# Designing an antibody Fv against a GCN5-like N-acetyltransferase

The target is a GCN5-like N-acetyltransferase from Pseudomonadota.

Target sequence: MLARVAIRRYLDVERTVRLDDDIDAIFFEASNTKSFENEAARLAFRERWLGRYLRDDPQFAYLAVTPKGNVVGYLVGSVDGPASNRSAEAGGIAAFRDVNKLYPAHLHVNMAPLYRGLGIGGRLIDAFIADARHAEAAGVHVVTGATSANVRFYNRNGFREIARGGPADTLVCLVRAFG

Starting Fv, with heavy (H:) and light (L:) chains each numbered sequentially: VH: EVQLVESGGGLIQPGGSLRLSCAASGLDFGNRAYSWVRQAPGKGLEWVSVIWASGTTDYADSVKGRFTISRDNSKNTLYLQMNSLRAEDTAVYYCARHNHSKLSWGQGTLVTVSS VL: DIQMTQSPSSLSASVGDRVTITCQASQDIGEYLNWYQQKPGKAPKLLIYDADDLHTGVPSRFSGSGSGTDFTFTISSLQPEDIATYYCQQLKILPLTFGQGTRLEIK

A model of the two together, with the target as the first chain:
Amino acid sequence: MLARVAIRRYLDVERTVRLDDDIDAIFFEASNTKSFENEAARLAFRERWLGRYLRDDPQFAYLAVTPKGNVVGYLVGSVDGPASNRSAEAGGIAAFRDVNKLYPAHLHVNMAPLYRGLGIGGRLIDAFIADARHAEAAGVHVVTGATSANVRFYNRNGFREIARGGPADTLVCLVRAFG
Amino acid sequence: EVQLVESGGGLIQPGGSLRLSCAASGLDFGNRAYSWVRQAPGKGLEWVSVIWASGTTDYADSVKGRFTISRDNSKNTLYLQMNSLRAEDTAVYYCARHNHSKLSWGQGTLVTVSS
Amino acid sequence: DIQMTQSPSSLSASVGDRVTITCQASQDIGEYLNWYQQKPGKAPKLLIYDADDLHTGVPSRFSGSGSGTDFTFTISSLQPEDIATYYCQQLKILPLTFGQGTRLEIK
Repeated sequence: MLARVAIRRYLDVERTVRLDDDIDAIFFEASNTKSFENEAARLAFRERWLGRYLRDDPQFAYLAVTPKGNVVGYLVGSVDGPASNRSAEAGGIAAFRDVNKLYPAHLHVNMAPLYRGLGIGGRLIDAFIADARHAEAAGVHVVTGATSANVRFYNRNGFREIARGGPADTLVCLVRAFG
Repeated sequence: EVQLVESGGGLIQPGGSLRLSCAASGLDFGNRAYSWVRQAPGKGLEWVSVIWASGTTDYADSVKGRFTISRDNSKNTLYLQMNSLRAEDTAVYYCARHNHSKLSWGQGTLVTVSS
Repeated sequence: DIQMTQSPSSLSASVGDRVTITCQASQDIGEYLNWYQQKPGKAPKLLIYDADDLHTGVPSRFSGSGSGTDFTFTISSLQPEDIATYYCQQLKILPLTFGQGTRLEIK
């Protein structure tokens, strides 16, 4: 039987010892980077892709939560421009510079493996977009591997490829404009 | 399947120091929280400390300032540095891995603090 | 801190008996409660998590129930291998706390 999940704002959920453990497990399980040279590298990776969003932009963080309080998916994001989001600029990809100027809002979304493909990621994105439109963002971008299954996921959620970049054009930037 | 093996216990005099190790295998070590839990001979279980995947740490009041939890992800090893040991720290020390609300336990290592 | 109080502290029962152990939290812990079995000289072993969920590989004679502050652990038909001390533990907030334990013996 499939557990029902609710989409909750990160700031609205009860704080328990389980909450952060679930989020971190989803983050590291979803990552293509599975090993690190040292602890400092691991913590920098977590900070760049997860931690700073939970600290600096918690109002743009959303959780998929089961009835027993397990977190099975999350979205973190920001509506701020490149100057306030140094990780996006530290990516250093010239092909994405103009997109970052036009659509500085961005997000990262991850699901626990058993909850993938059930439309829950799309529900997380919808919650972010509602708040981002209230904050008057013009649209949102994501960057992912050009051959990743994530491209189909984002296409189904109204994102369109706008640029390719990185070594050998292995990365794509996808945008959903708010019209 | 998680396997956890503690080591480093032994006999130490009050005021002494000891470092415990917990070797983890068969899992993604740094991505979960780990706790130390102790049990004095013939007594119940007492949580001692936790290290989170974020790297932050928490301690029971009875050990704050004396014990330090840490880990080395390159060696899949959790540590507990115990300083200023007291007789009441005598216990079997277990490491435990958190997986949501589930704890998986090692076999324990005995620390005896006695003159 | 959340105090966990178990009852009884010890009990004796015959093989085949239904055994009930209770655990009371000093404040509402929802369903954030685990039950452990500990045999002499061994580490604690998880039996029940989240108040009523049976851990993988644990026999179905073991069960848990309750939420909030009052929790019950049950062995439906006691077996000789069930001789152990049983602990409840809350996992809602730090410090993580355990009941004082219930020693179960066979008559």

All structures and effects described here come from computation, not from experiment.

## 1. L:E31M

What happens when a glutamate in CDR-L1 becomes methionine? With L:E31M, predicted affinity is higher. The glutamate forms a salt bridge with K68 in a target loop, whereas methionine simply rests against that lysine. Nearby, L:Y32 gains a hydrogen bond to the backbone of target G69, L:D50 gains one to N70, and L:K92 settles against T16.

Because L:D52 and L:D53 already pair with K68, another acid may be less useful than a nonpolar neighbor for the lysine's hydrocarbon stem. This variant becomes the working design.

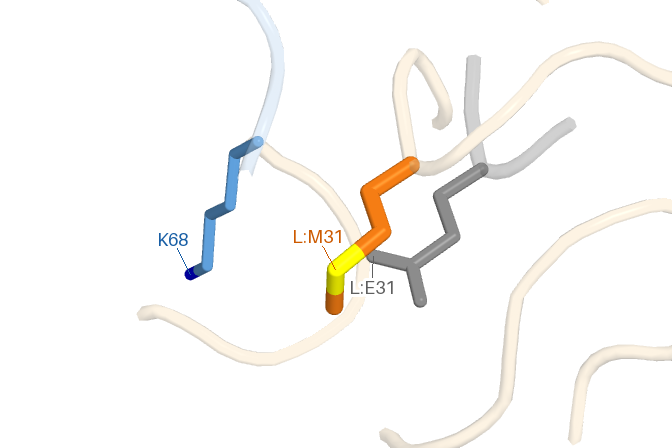
L:E31M beside target K68, with the old side chain in gray, the new one in orange and target residues in blue. Here and below, any dashes link polar atoms that lie close in one sampled model; the text counts only contacts that most of the models share.

## 2. H:G55R

How does arginine fare in place of a glycine in CDR-H2? Predicted binding is much weaker with H:G55R. Glycine only grazes the target's helical residues E39, R42 and L43, while arginine lies against E39 and L43 and forms a salt bridge with E39.

Other contacts shift both ways, and the losses include the hydrogen bonds from framework H:N73 to E39 and from L:Y32 to G69. A long, positive side chain near R42 may disturb more than its salt bridge repays. Glycine stays.

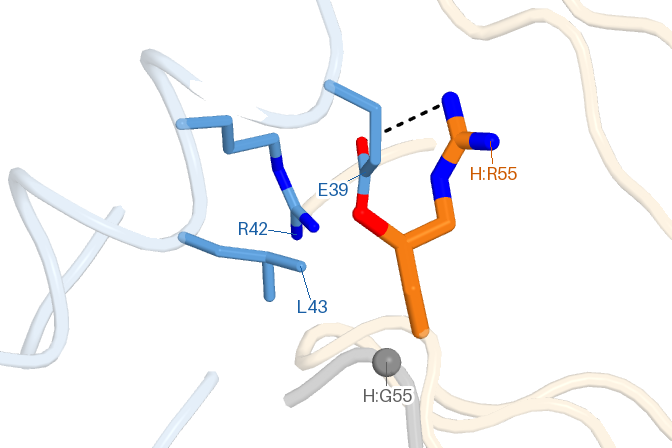
H:G55R with target E39, R42 and L43.

## 3. H:G55T

What about threonine at the same position? H:G55T is expected to hurt. Threonine presses against target E39 and L43 more than glycine does, but H:A53 loses its contact with D24. A side chain that branches close to the backbone may suit this glycine site poorly and nudge the loop out of place. The working design is unchanged.

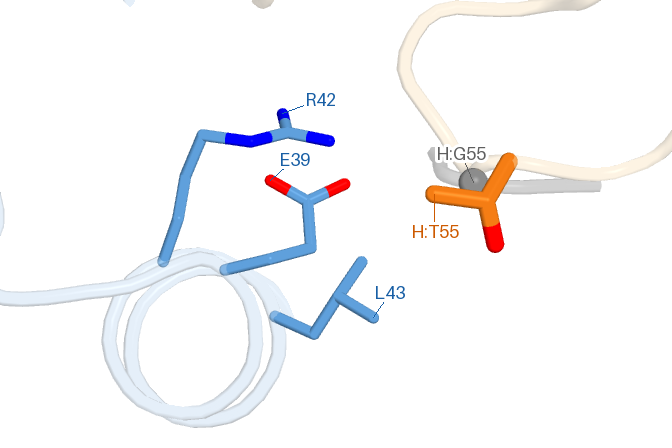
H:G55T with target E39, R42 and L43.

## 4. L:K92V

What does valine do in place of the lysine in CDR-L3? L:K92V is predicted to be very harmful. The lysine lies along target E14 and T16, forms a salt bridge with E14, and makes a backbone-to-backbone hydrogen bond with V17. The variant cannot be placed reliably on the target, so its contacts are unknown. Valine has neither lysine's charge nor its reach, which is a plausible cause. Lysine stays.

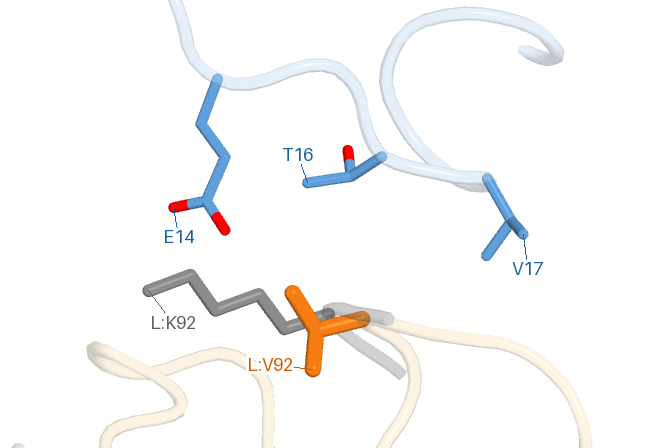
The site of L:K92V with target E14, T16 and V17.

## 5. L:D53F

How does the design respond to phenylalanine in CDR-L2? L:D53F makes predicted affinity far lower. The aspartate forms a salt bridge with target K68, and with phenylalanine no dependable binding arrangement emerges. The acids around K68 are evidently not interchangeable in these models, although lost charge and added bulk cannot be separated here. The substitution is dropped.

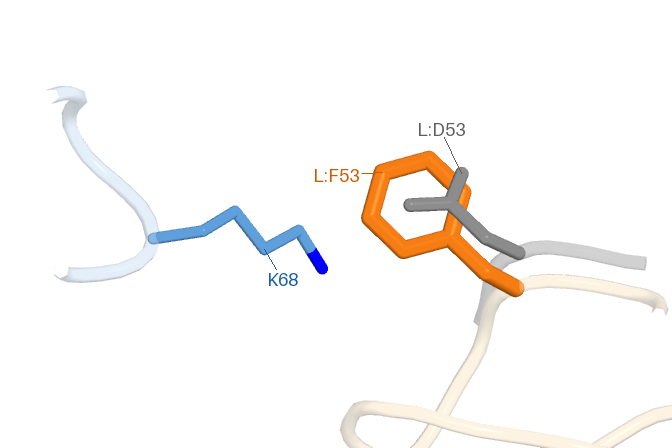
The site of L:D53F with target K68.

## 6. L:Y32M

What follows from exchanging the CDR-L1 tyrosine for methionine? L:Y32M is predicted to be harmless, with no clear gain. Tyrosine contacts target T16, R18 and G69 and hydrogen-bonds to the G69 backbone. Methionine keeps only T16 and R18, which suggests that covering those residues matters more than the aromatic ring or the bond to G69. The working design keeps tyrosine.

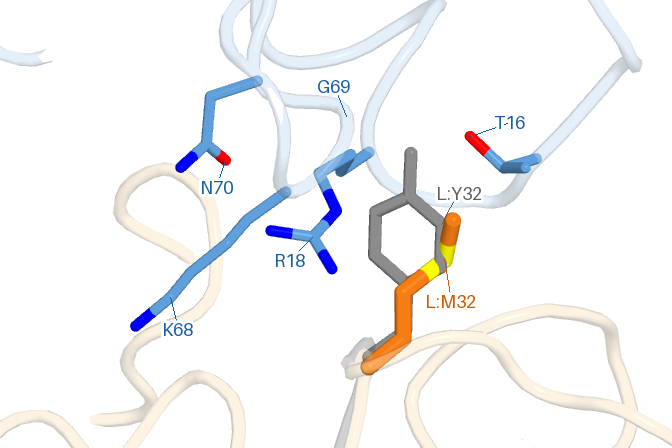
L:Y32M with target T16, R18, K68, G69 and N70.

## 7. H:S54Y

What is the effect of tyrosine in place of a serine in CDR-H2? Predicted binding is far weaker with H:S54Y. Both side chains rest against R46 on a target helix, and the variant even adds a salt bridge between framework H:R71 and target E39. These contacts do not explain the drop, though the ring may be too large for the site. Serine stays.

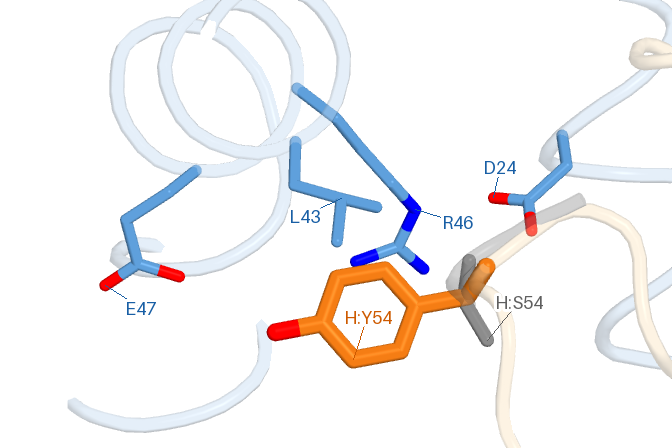
H:S54Y with target D24, L43, R46 and E47.

## 8. H:S54T

And if that serine grows by only a methyl group? H:S54T is also expected to hurt badly. Threonine keeps the contact with target R46, and H:R71 again pairs with E39. However, H:A53 loses D24, and L:D50 loses a backbone hydrogen bond involving K68.

Since both a modest and a large increase in size are costly, the position probably needs a very small residue. This variant is set aside too.

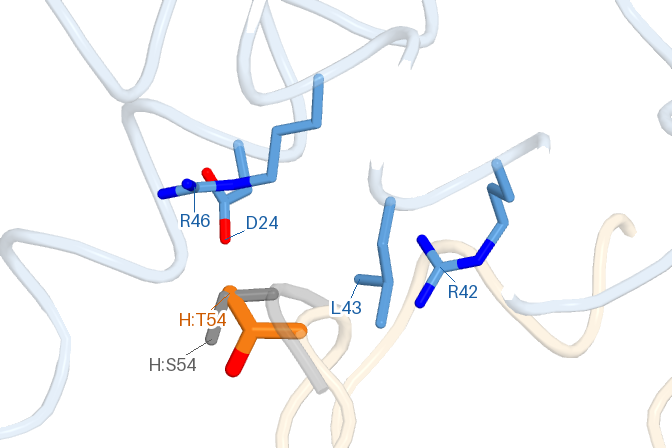
H:S54T with target D24, R42, L43 and R46.

## 9. L:L94N

What happens when a leucine in CDR-L3 becomes a polar asparagine? L:L94N leaves predicted affinity about the same. Leucine sits against target V17, which asparagine hardly reaches. Meanwhile, H:S54 gains a backbone hydrogen bond with D24, and L:L91 meets R18. Either these gains offset the loss, or the leucine contact contributes little. Leucine is retained.

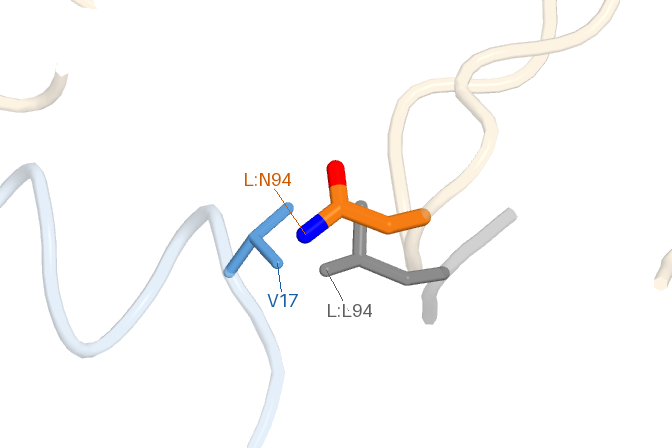
L:L94N with target V17.

## 10. L:L94P

How does proline compare at this position? With L:L94P, predicted affinity is much lower. Proline touches target V17 just as leucine does, so the contacts offer no explanation. Given that asparagine is tolerated, the backbone is a likelier cause: proline restricts it and removes its amide hydrogen, directly before the existing L:P95. The substitution is not kept.

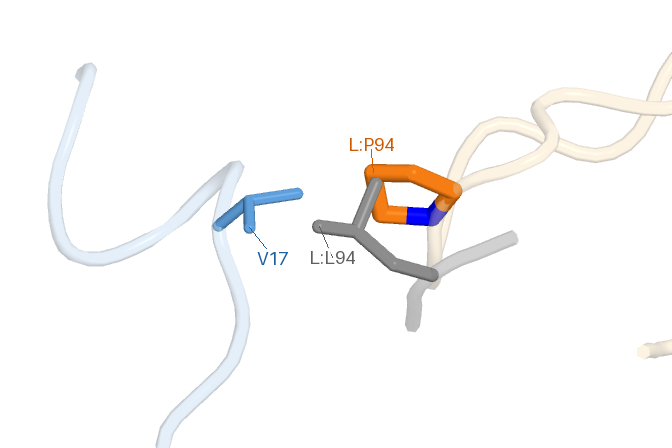
L:L94P with target V17.

## 11. H:G30K

What does lysine bring to a glycine position in CDR-H1? H:G30K is predicted to be strongly harmful. Glycine makes a backbone hydrogen bond with target R42. Lysine preserves it, adds a hydrogen bond to the backbone of target K34, and lies against F36 and R42.

The richer contacts do not account for the outcome. A positive charge beside R42 may be unfavorable, or the loop may depend on glycine's flexibility. Glycine remains.

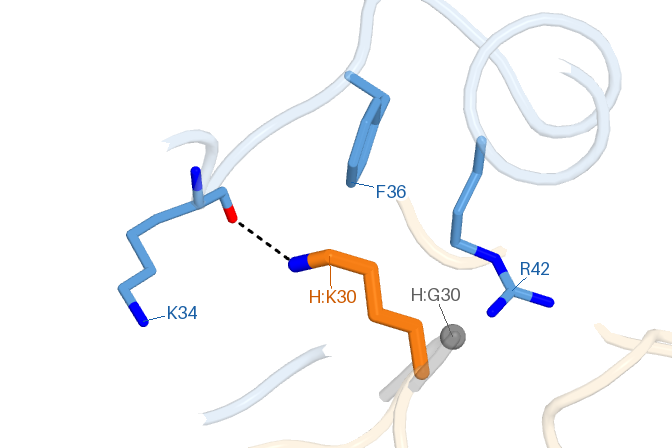
H:G30K with target K34, F36 and R42.

## 12. H:A53F

What if the alanine in CDR-H2 becomes phenylalanine? Predicted binding is much weaker with H:A53F. Alanine nestles against target D24 and F28 while its backbone hydrogen-bonds with R42. The variant yields no trustworthy model of the complex. Pairing an aromatic ring with F28 might sound attractive, but a methyl group probably already fills the space. Alanine stays.

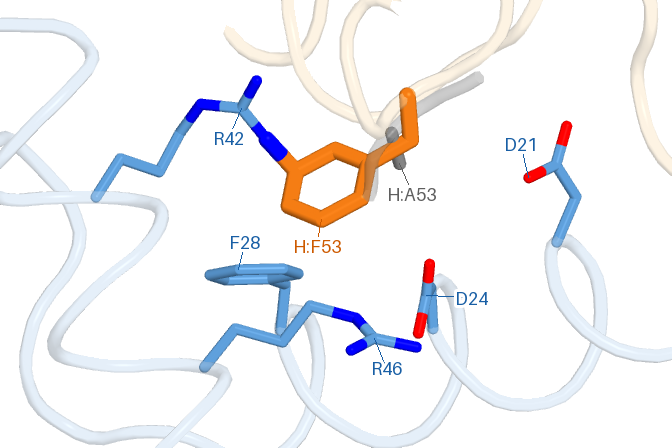
The site of H:A53F with target D21, D24, F28, R42 and R46.

## 13. L:D50Y

How does tyrosine fare at the start of CDR-L2? L:D50Y is expected to hurt severely. The aspartate forms a salt bridge with target R18, a backbone hydrogen bond involving K68 and a hydrogen bond with N70. With tyrosine, the position of the Fv on the target becomes uncertain. A bulky, neutral ring cannot balance R18 and may crowd the adjacent loop. Aspartate is retained.

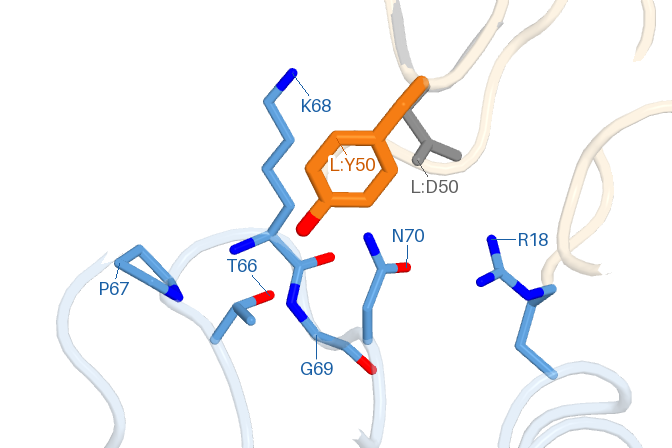
L:D50Y laid onto the working design's pose, with target R18 and the stretch from T66 to N70.

## 14. H:H100S

What comes of replacing a histidine in CDR-H3 with serine? H:H100S is predicted to be helpful. Histidine leans on target D22 and hydrogen-bonds to it. Serine keeps a hydrogen bond to D22, adds one to N70, and bonds through its backbone to D21. In CDR-H1, H:R32 gains salt bridges with D21 and D22 and a contact with A25.

In exchange, H:W52 loses D21, and the hydrogen bonds from L:Y32 to G69 and from L:D50 to N70 disappear. The smaller residue may give H:R32 better access to the acidic helix. This variant becomes the working design.

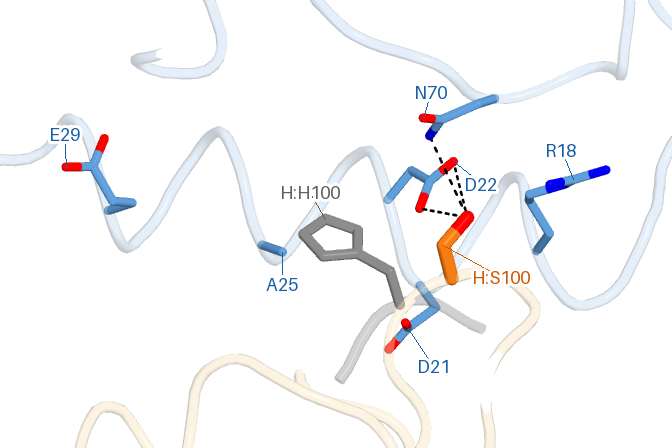
H:H100S with target R18, D21, D22, A25, E29 and N70.

## 15. H:G55N

How does asparagine do at the CDR-H2 glycine, now in the updated working design? H:G55N leaves predicted binding essentially unchanged. Where glycine makes only glancing contact, asparagine hydrogen-bonds to target E39 and R42 and rests against L43.

Asparagine adopts glycine-like backbone shapes more readily than arginine or threonine, which could explain why it alone is tolerated. Its extra bonds bring no clear benefit, so glycine stays.

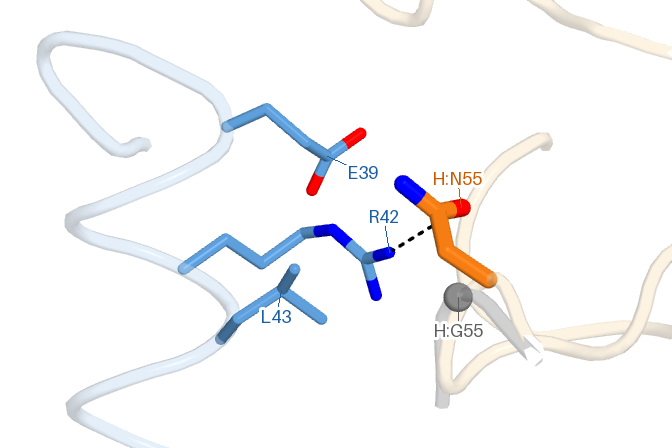
H:G55N with target E39, R42 and L43.

## 16. L:D52G

What happens when an aspartate in CDR-L2 loses its side chain altogether? Predicted affinity is lower with L:D52G. The salt bridge with target K68 disappears, glycine makes no lasting contact, and L:L91 slips away from V17. This suggests that the charge pair is useful, though a more flexible loop could also contribute. Aspartate stays.

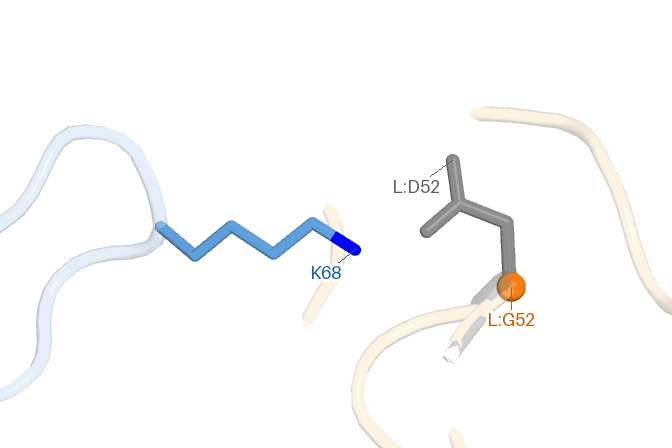
L:D52G with target K68.

## 17. H:N31V

What does valine do in place of the asparagine in CDR-H1? H:N31V is predicted to be harmful. Asparagine lies against target F28, and valine touches both F28 and A25, while L:L91 loses its contact with V17. The local contacts do not explain the decline, but the branched side chain may shift how the Fv sits. Asparagine is retained.

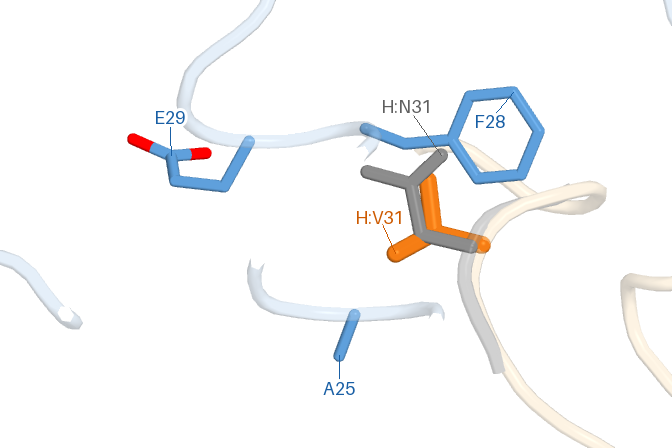
H:N31V with target A25, F28 and E29.

## The resulting design

The best design overall carries L:E31M and H:H100S. Its predicted binding is much stronger than that of the starting Fv, and its interface is modelled with confidence.

Final sequence: VH: EVQLVESGGGLIQPGGSLRLSCAASGLDFGNRAYSWVRQAPGKGLEWVSVIWASGTTDYADSVKGRFTISRDNSKNTLYLQMNSLRAEDTAVYYCARHNSSKLSWGQGTLVTVSS VL: DIQMTQSPSSLSASVGDRVTITCQASQDIGMYLNWYQQKPGKAPKLLIYDADDLHTGVPSRFSGSGSGTDFTFTISSLQPEDIATYYCQQLKILPLTFGQGTRLEIK

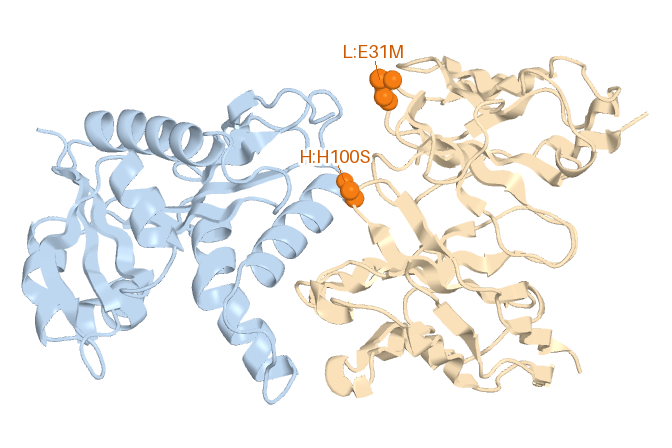
The whole final complex, with the target in pale blue, the binder in pale orange and the side chains that differ from the start as orange spheres.

## What this target wants from a binder

On the light chain, the predictions favor complementary charges: L:D50 for target R18, L:D52 and L:D53 for K68, and L:K92 for E14. Beside K68, nonpolar L:M31 does better than another acid. L:Y32 covers T16 and R18, a job methionine can also do. L:L94 joins L:L91 and H:W52 around V17 and tolerates asparagine.

On the heavy chain, the predictions favor small residues against the target's helices. H:S100 hydrogen-bonds with D21, D22 and N70, alongside the salt bridges from H:R32 to D21 and D22. H:G30 and H:A53 engage R42 through their backbones, H:N31 meets F28, and H:S54 fits against R46. Position H:55 suits glycine or asparagine.

The models argue against enlarging H:A53 or H:S54, adding positive side chains at H:G30 or H:G55, placing branched residues at H:N31 or H:G55, putting proline at L:L94, and removing the light chain's remaining salt bridges. Extra contacts alone are a poor guide here, since several variants gain them while predicted affinity falls.